# Editing a nanobody against a phage tail assembly protein

The starting design is a 118-residue nanobody that sits against a largely helical patch of a phage tail assembly protein from Spirochaetales, possibly a single domain of it.

Target: MKTFYLKHPVSLGERTITELTLQDPHVRHLMRTDAYGVNTIAADVALCSALSGESEALLANLHIEDWALIRVELQKIYAVFFGVKAEMENNADEQNPTKAAD

Starting nanobody: EVQLVESGGGLVQPGGSLRLSCTASGMSFIAASMGWYRQAPGNQRELAATIGLFGSTNYADSVKGRFTISRDKNTVYLQMNSLKPEDTAVYYCHLGLYSSTGRFLEYWGQGTQVTVSS

Folding the sequences together gives this model.
């Protein structure tokens, strides 16, 4: 869970936010992004919407200064979920990964 | 290292069908996206179709309804039906993934020629 205090409060209709809180990511949050393709602003906004509970329309009004900081957190989430693990483990080493050399 | 093995290209008459396949090997992970891009002579490489990890698809308008992309783990297929001369191009398998630091990485196949002519 991470909270961003916005330099530029953002509004849509009667809703105004001055901070944005991203929940801990789960697979269901990433599933929101699948329709947009990877490495797109649309996918990033969808993930941010899923994690914050704020609408994509409201998030589209974020100032780019604030978005830049939020985007760094989204990149960490992508790295955790999609990150490459190159090690292959045998039966004993698969059950005891501290014995595998990097 | 990641290797992409493409197959299924060739020469076909208008109205015909081809099925492209591409397998990513040399890795123990599942790509964030896989797909096909195409490049006709004198043109920029353009998207034909992509499929995400969770099965959502994206098609170029010019191929919607005629091409079908599908994915089984790290193998991607493109069923191309009702082929037109305008579909003539080199088709490149594309793999998108994120590194352990969150950087987006792309891998491309060598390309396979699809030619639609009488």
């Amino acid at each position: 869970m991470k909270t961003f205090y916005l330099k530029h409060p953002v509004s849509l209709g009667e809703r105004t936010i001055t901070e944005l809180t991203l929940q801990d990511p789960h697979v269901r949050h990433l599933m929101r992004t699948d329709a947009y393709g990877v490495n797109t602003i649309a996918a990033d906004v969808a993930l941010c919407s899923a994690l914050s509970g704020e609408s994509e329309a409201l998030l589209a009004n974020l100032h780019i200064e604030d978005w830049a900081l939020i985007r760094v957190e989204l990149q960490k989430i992508y790295a955790v979920f999609f990150g490459v693990k190159a090690e292959m483990e045998n039966n004993a080493d698969e059950q005891n990964p501290t014995k595998a050399a990097d | 290292e990641v290797q992409l093995v493409e197959s299924g290209g060739g020469l076909v008459q208008p109205g015909g069908s081809l099925r492209l396949s591409c397998t990513a090997s040399g890795m123990s992970f599942i790509a964030a996206s896989m797909g096909w891009y195409r490049q006709a002579p004198g043109n920029q490489r353009e998207l034909a179709a992509t499929i995400g990890l969770f099965g959502s698809t994206n098609y170029a308008d010019s191929v919607k309804g005629r091409f079908t992309i599908s994915r089984d783990k790290n193998t991607v297929y493109l069923q191309m039906n009702s082929l037109k001369p305008e579909d003539t191009a080199v088709y490149y398998c594309h793999l998108g993934l994120y590194s352990s630091t969150g950087r987006f990485l792309e891998y491309w196949g060598q390309g396979t020629q699809v030619t639609v002519s009488s």

Every structure and outcome here is a computed prediction, and none comes from an assay. Numbering is sequential along each chain, not an antibody scheme.

In CDR2, binder F54 lies against target V27, L30, M31, D34 and F81, and binder L53 against target F81 and F82. The backbone of binder residues 53–56 hydrogen-bonds to target D34, as does the S56 side chain. In CDR1, F29, A32 and S33 meet target V84, F82 and V38, respectively. CDR3 contributes Y98 and F104, near target N39.

Each variant is compared with the reference, the best design so far, which begins as the starting nanobody.

## S56F and G102I

Q: What do S56F in CDR2 and G102I in CDR3 do?

A: They are predicted to impair binding. Binder S56 hydrogen-bonds to target D34, while G102 grazes target Q75 and A79. The variant cannot be placed reliably. Phenylalanine has no hydroxyl to offer the carboxylate, which may contribute.

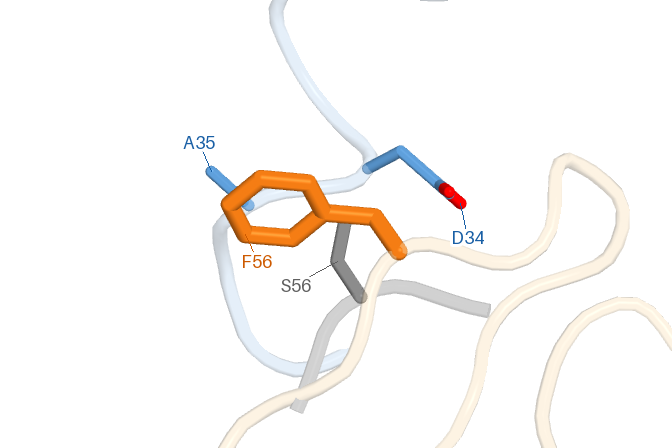
S56F near target D34 and A35, with the old side chain gray, the new one orange and target residues blue. Throughout, dashed lines are the polar contacts of just the one model drawn; the text goes by what most predictions agree on, which may be fewer bonds.

## Y98Q and G102A

Q: How do Y98Q and G102A, both in CDR3, fare?

A: The variant is less likely to bind, by the model, and its position is uncertain. Binder Y98 rests against target Y78 and F82 and hydrogen-bonds to the backbone of target N39. Glutamine can hydrogen-bond but lacks the aromatic face; alanine's effect at 102 cannot be separated.

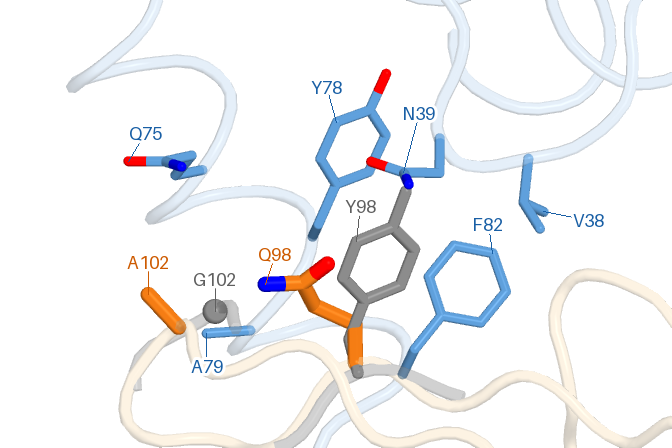
Y98Q and G102A overlaid on the reference pose, near target N39, Q75, Y78 and F82.

## Y98I and F104I

Q: What happens with Y98I and F104I in CDR3?

A: The nanobody is predicted to bind more weakly, with no dependable pose. Binder F104 covers target V38 and N39, beside the patch Y98 occupies. Isoleucine is hydrophobic too, but its branched shape may substitute poorly for flat rings.

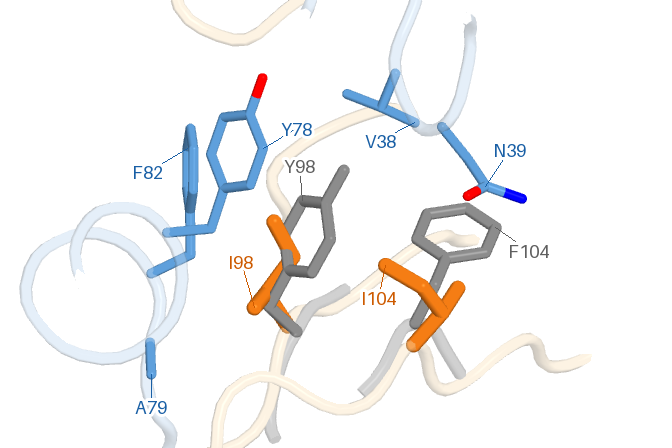
Y98I and F104I overlaid on the reference pose, near target V38, N39, Y78 and F82.

## G52H and F104M

Q: And G52H in CDR2 with F104M in CDR3?

A: This pair is inferior by the score, and the model cannot settle on a placement. Binder G52 only brushes target D34, so histidine adds bulk nearby, while flexible methionine replaces the ring against target V38 and N39. Either could be responsible.

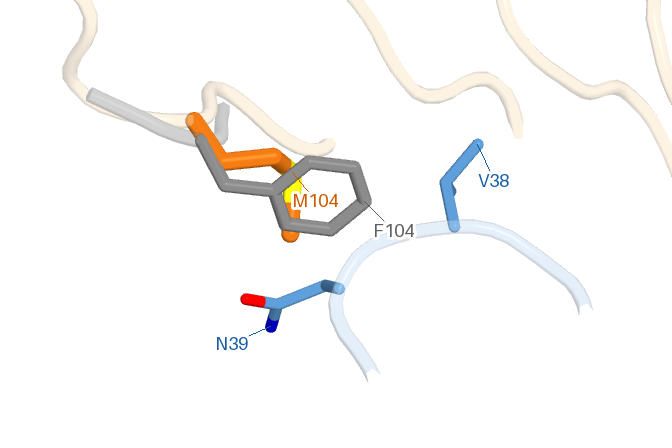
F104M overlaid on the reference pose, beside target V38 and N39.

## F54Y and F104L

Q: What comes of F54Y in CDR2 and F104L in CDR3?

A: Predicted binding weakens, and no trustworthy pose emerges. Tyrosine brings a hydroxyl to the mostly nonpolar patch around target V27, L30, M31 and F81, where burying it could be costly. Leucine meanwhile removes the ring at binder position 104.

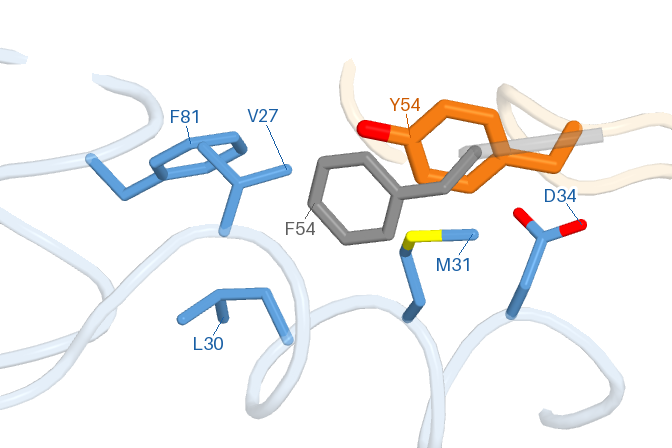
F54Y beside target V27, L30, M31, D34 and F81.

## F54Y and G55P

Q: Suppose F54Y is paired with its CDR2 neighbor G55P?

A: By the model, binding becomes less likely, and the arrangement is unresolved. Binder G55 hydrogen-bonds to target D34 through its backbone. Proline lacks an amide hydrogen and restricts the loop, a plausible burden alongside tyrosine's hydroxyl.

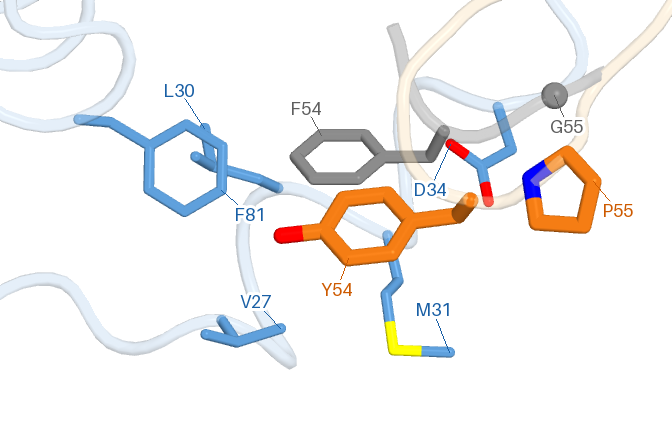
F54Y and G55P near target V27, L30, M31, D34 and F81.

## A32V and G55H

Q: What about A32V in CDR1 with G55H in CDR2?

A: These edits are predicted to impair binding, leaving the pose in doubt. Binder A32 sits against target F82, where valine may crowd. Histidine keeps the amide hydrogen at 55, but may resist a backbone shape that glycine adopts easily.

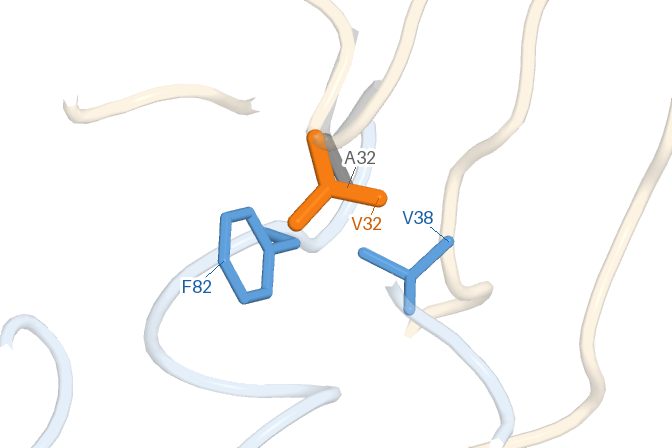
A32V overlaid on the reference pose, beside target V38 and F82.

## L97S and S100T

Q: How does CDR3 respond to L97S and S100T?

A: The variant is predicted to bind much more tightly and becomes the reference. Binder S100 only skims target A79, G83 and V84, whereas T100, with its extra methyl, settles against target G83 and K85. L97 grazes target V84, and S97 stays peripheral, near target V38, F82 and V84. The pose shifts, and binder L105 gains contact with target V84. The loop may seat better, though neither edit can be credited alone.

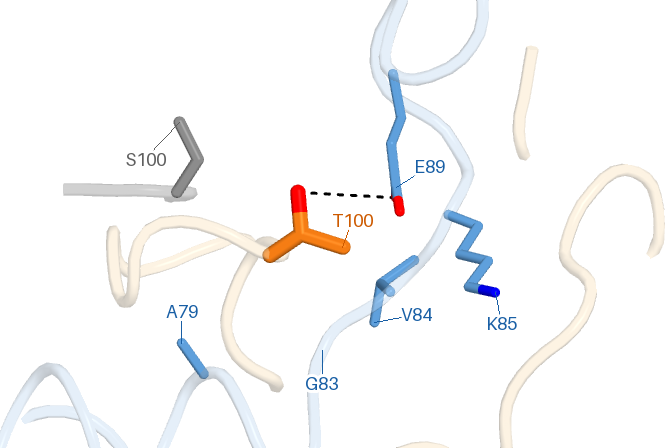
S100T near target A79, G83, V84, K85 and E89.

## F54I and R103Y

Q: What follows from F54I in CDR2 and R103Y in CDR3?

A: The result is far inferior by the score. Binder I54 keeps target M31, D34 and the backbone hydrogen bond, but loses target V27, L30 and F81, suggesting too short a reach. Binder R103 forms a salt bridge with target E87 in the reference; neutral Y103 makes no lasting contact.

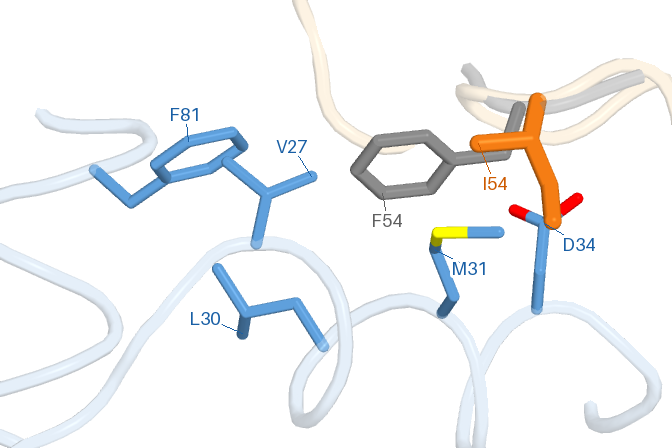
F54I beside target V27, L30, M31, D34 and F81.

## F54N and G102F

Q: Where do F54N in CDR2 and G102F in CDR3 lead?

A: The model makes binding far less likely and offers no reliable placement. Small, polar asparagine seems ill suited to the hydrophobic patch that binder F54 fills. Phenylalanine at 102 may also crowd target Q75 and A79, which glycine merely grazes.

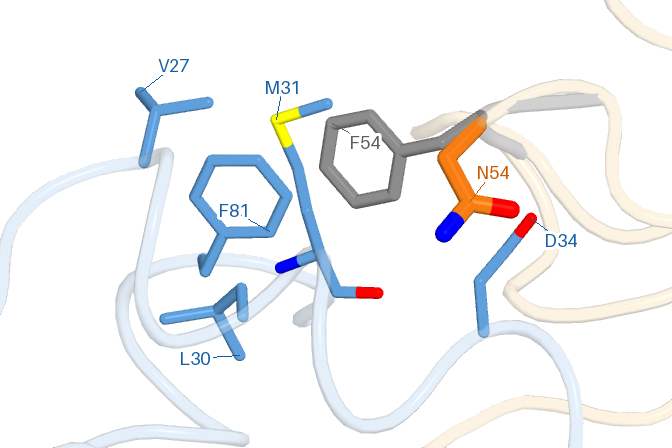
F54N overlaid on the reference pose, near target V27, L30, M31, D34 and F81.

## S56N and S97A

Q: What is the effect of S56N in CDR2 and S97A in CDR3?

A: They are predicted to impair binding greatly, and the pose becomes uncertain. Binder S56 now touches target A35 as well as bonding to D34; asparagine, though polar, may be too long for that geometry. Binder S97 makes only faint contacts, which say little about alanine's role.

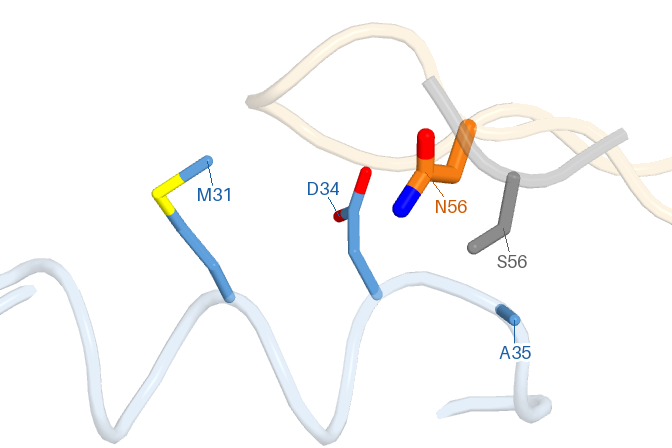
S56N beside target M31, D34 and A35.

## G52V and L53Y

Q: How do G52V and L53Y, together in CDR2, compare?

A: They are predicted to improve binding, and both carry forward in the new reference. Binder V52 reaches target G37, where glycine only brushes D34. Y53 keeps leucine's contacts with target F81 and F82, now with an aromatic ring. The pose shifts, and binder A32 gains target V38. Binder positions 53 and 54 lose their backbone bonds to target D34, S56 loses target A35, and Y98 loses target V38. Better packing may outweigh these losses.

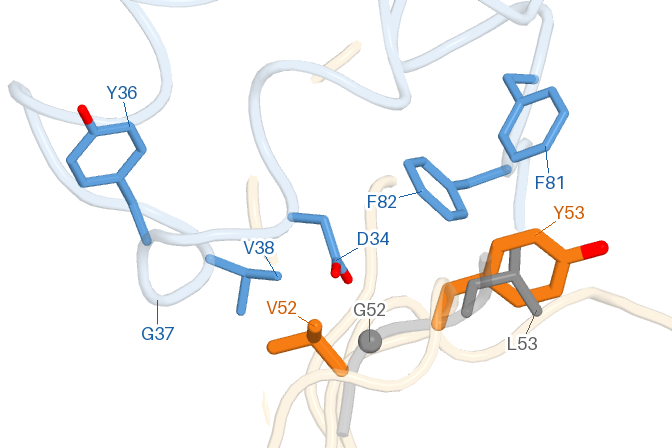
L53Y and G52V near target D34, G37, V38, F81 and F82.

## Y98G and S99L

Q: What do Y98G and S99L do in CDR3?

A: Predicted binding is much weaker, with no credible pose. Glycine removes the ring against target Y78 and F82 and may loosen a backbone that now hydrogen-bonds to target V84. Leucine adds bulk where binder S99 skims target A79, G83 and V84.

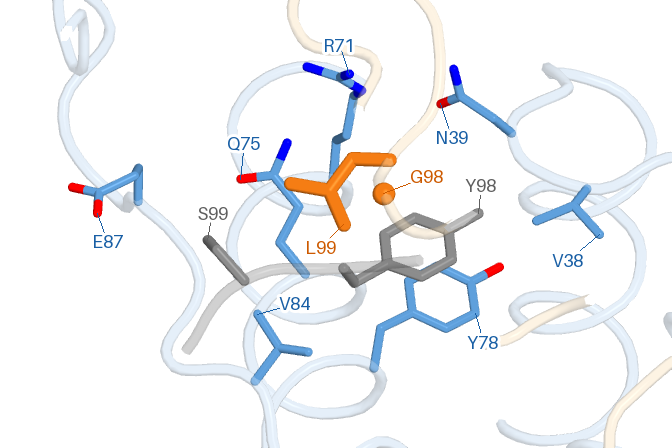
Y98G and S99L near target V38, N39, Y78 and V84.

## F54Y and Y98H

Q: How about F54Y in CDR2 with Y98H in CDR3?

A: This variant is far less likely to bind, by the model, which cannot place it firmly. Both positions remain aromatic, so a ring alone seems insufficient. Tyrosine adds polarity near target V27 and L30, and the shorter histidine may not span target Y78, F82 and N39.

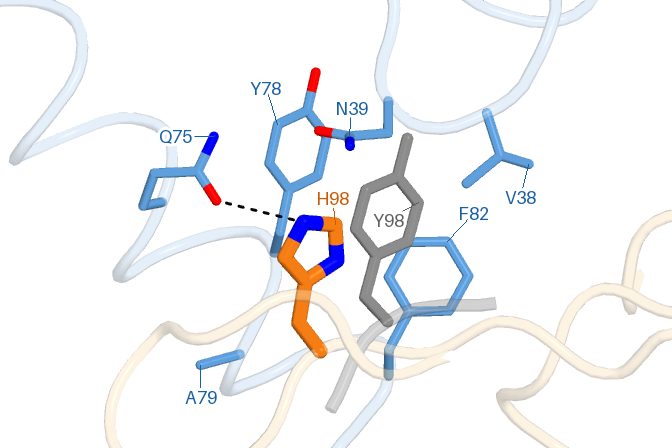
Y98H near target V38, N39, Y78 and F82.

## A32L and E106D

Q: What results from A32L in CDR1 and E106D in CDR3?

A: The pair is far inferior by the score, and its pose is unreliable. Binder A32 fits against target V38 and F82, where leucine, like valine, may be too large. Binder E106 has no stable target contact, so contacts cannot explain any effect of shortening it.

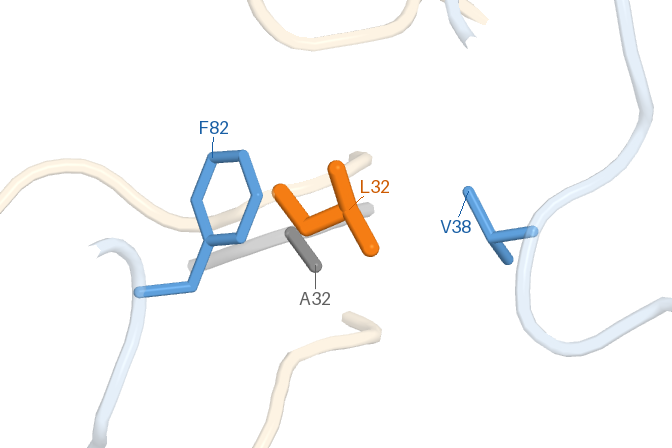
A32L beside target V38 and F82.

## V52H and L105I

Q: What happens with V52H in CDR2 and L105I in CDR3?

A: The variant is predicted to bind more tightly and becomes the reference. Binder H52 keeps valine's contact with target G37 and adds a hydrogen bond to the backbone of target D34. I105 gives up leucine's contact with target V84.

As the pose shifts, binder I30 gains a backbone-to-backbone bond with target F82, F54 regains its bond to target D34, and Y98 regains target V38. Binder A32 loses target V38, and Y98 its backbone bond to target V84. Histidine at 52 also appears in the inferior F104M variant, so that result may reflect F104M or the different surrounding sequence.

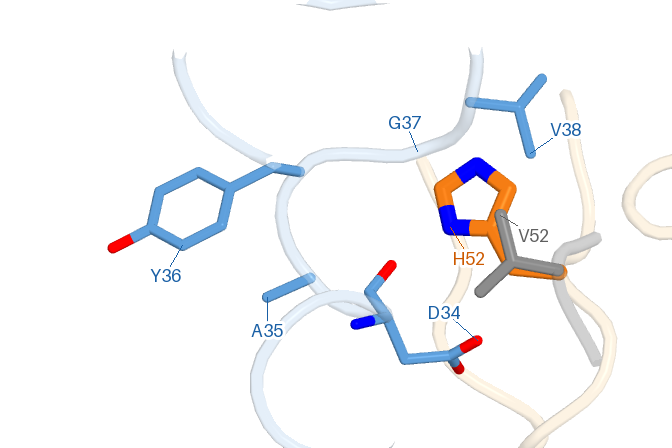
V52H beside target D34, A35, Y36, G37 and V38.

## What the target wants

This last variant is the best overall. It carries G52H, L53Y, L97S, S100T and L105I, has a confidently modelled interface, and is predicted to bind much more tightly than the start.

Final nanobody: EVQLVESGGGLVQPGGSLRLSCTASGMSFIAASMGWYRQAPGNQRELAATIHYFGSTNYADSVKGRFTISRDKNTVYLQMNSLKPEDTAVYYCHLGSYSTTGRFIEYWGQGTQVTVSS

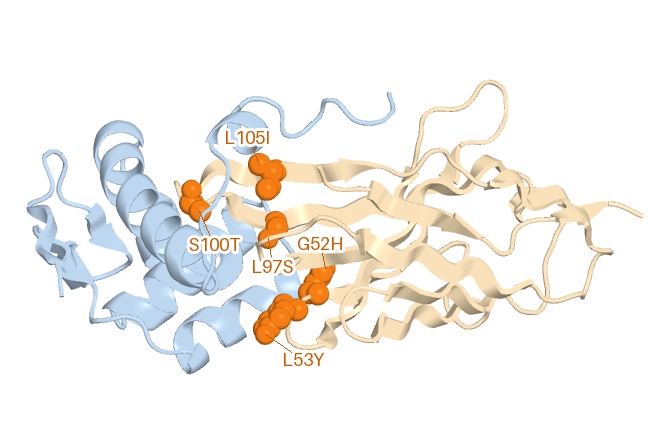
The final complex, with the target pale blue, the binder pale orange and side chains differing from the start as orange spheres.

Every variant pairs edits, so preferences at single positions remain inferences.

The predictions favor aromatic side chains at the binder's main contacts: F54 against target V27, L30, M31 and F81; Y53 against target F81 and F82; Y98 against target V38, Y78 and F82, bonding to the N39 backbone; and F104 over target V38 and N39.

Around target D34, they favor hydrogen bonding from binder H52, the backbone of 54–56 and a compact S56 hydroxyl. Toward target G83 and V84, they favor binder T100, accompanied by S97.

They disfavor replacing binder F54, Y98 or F104, even conservatively, enlarging A32, G55, S56 or G102, and possibly removing the charge of R103.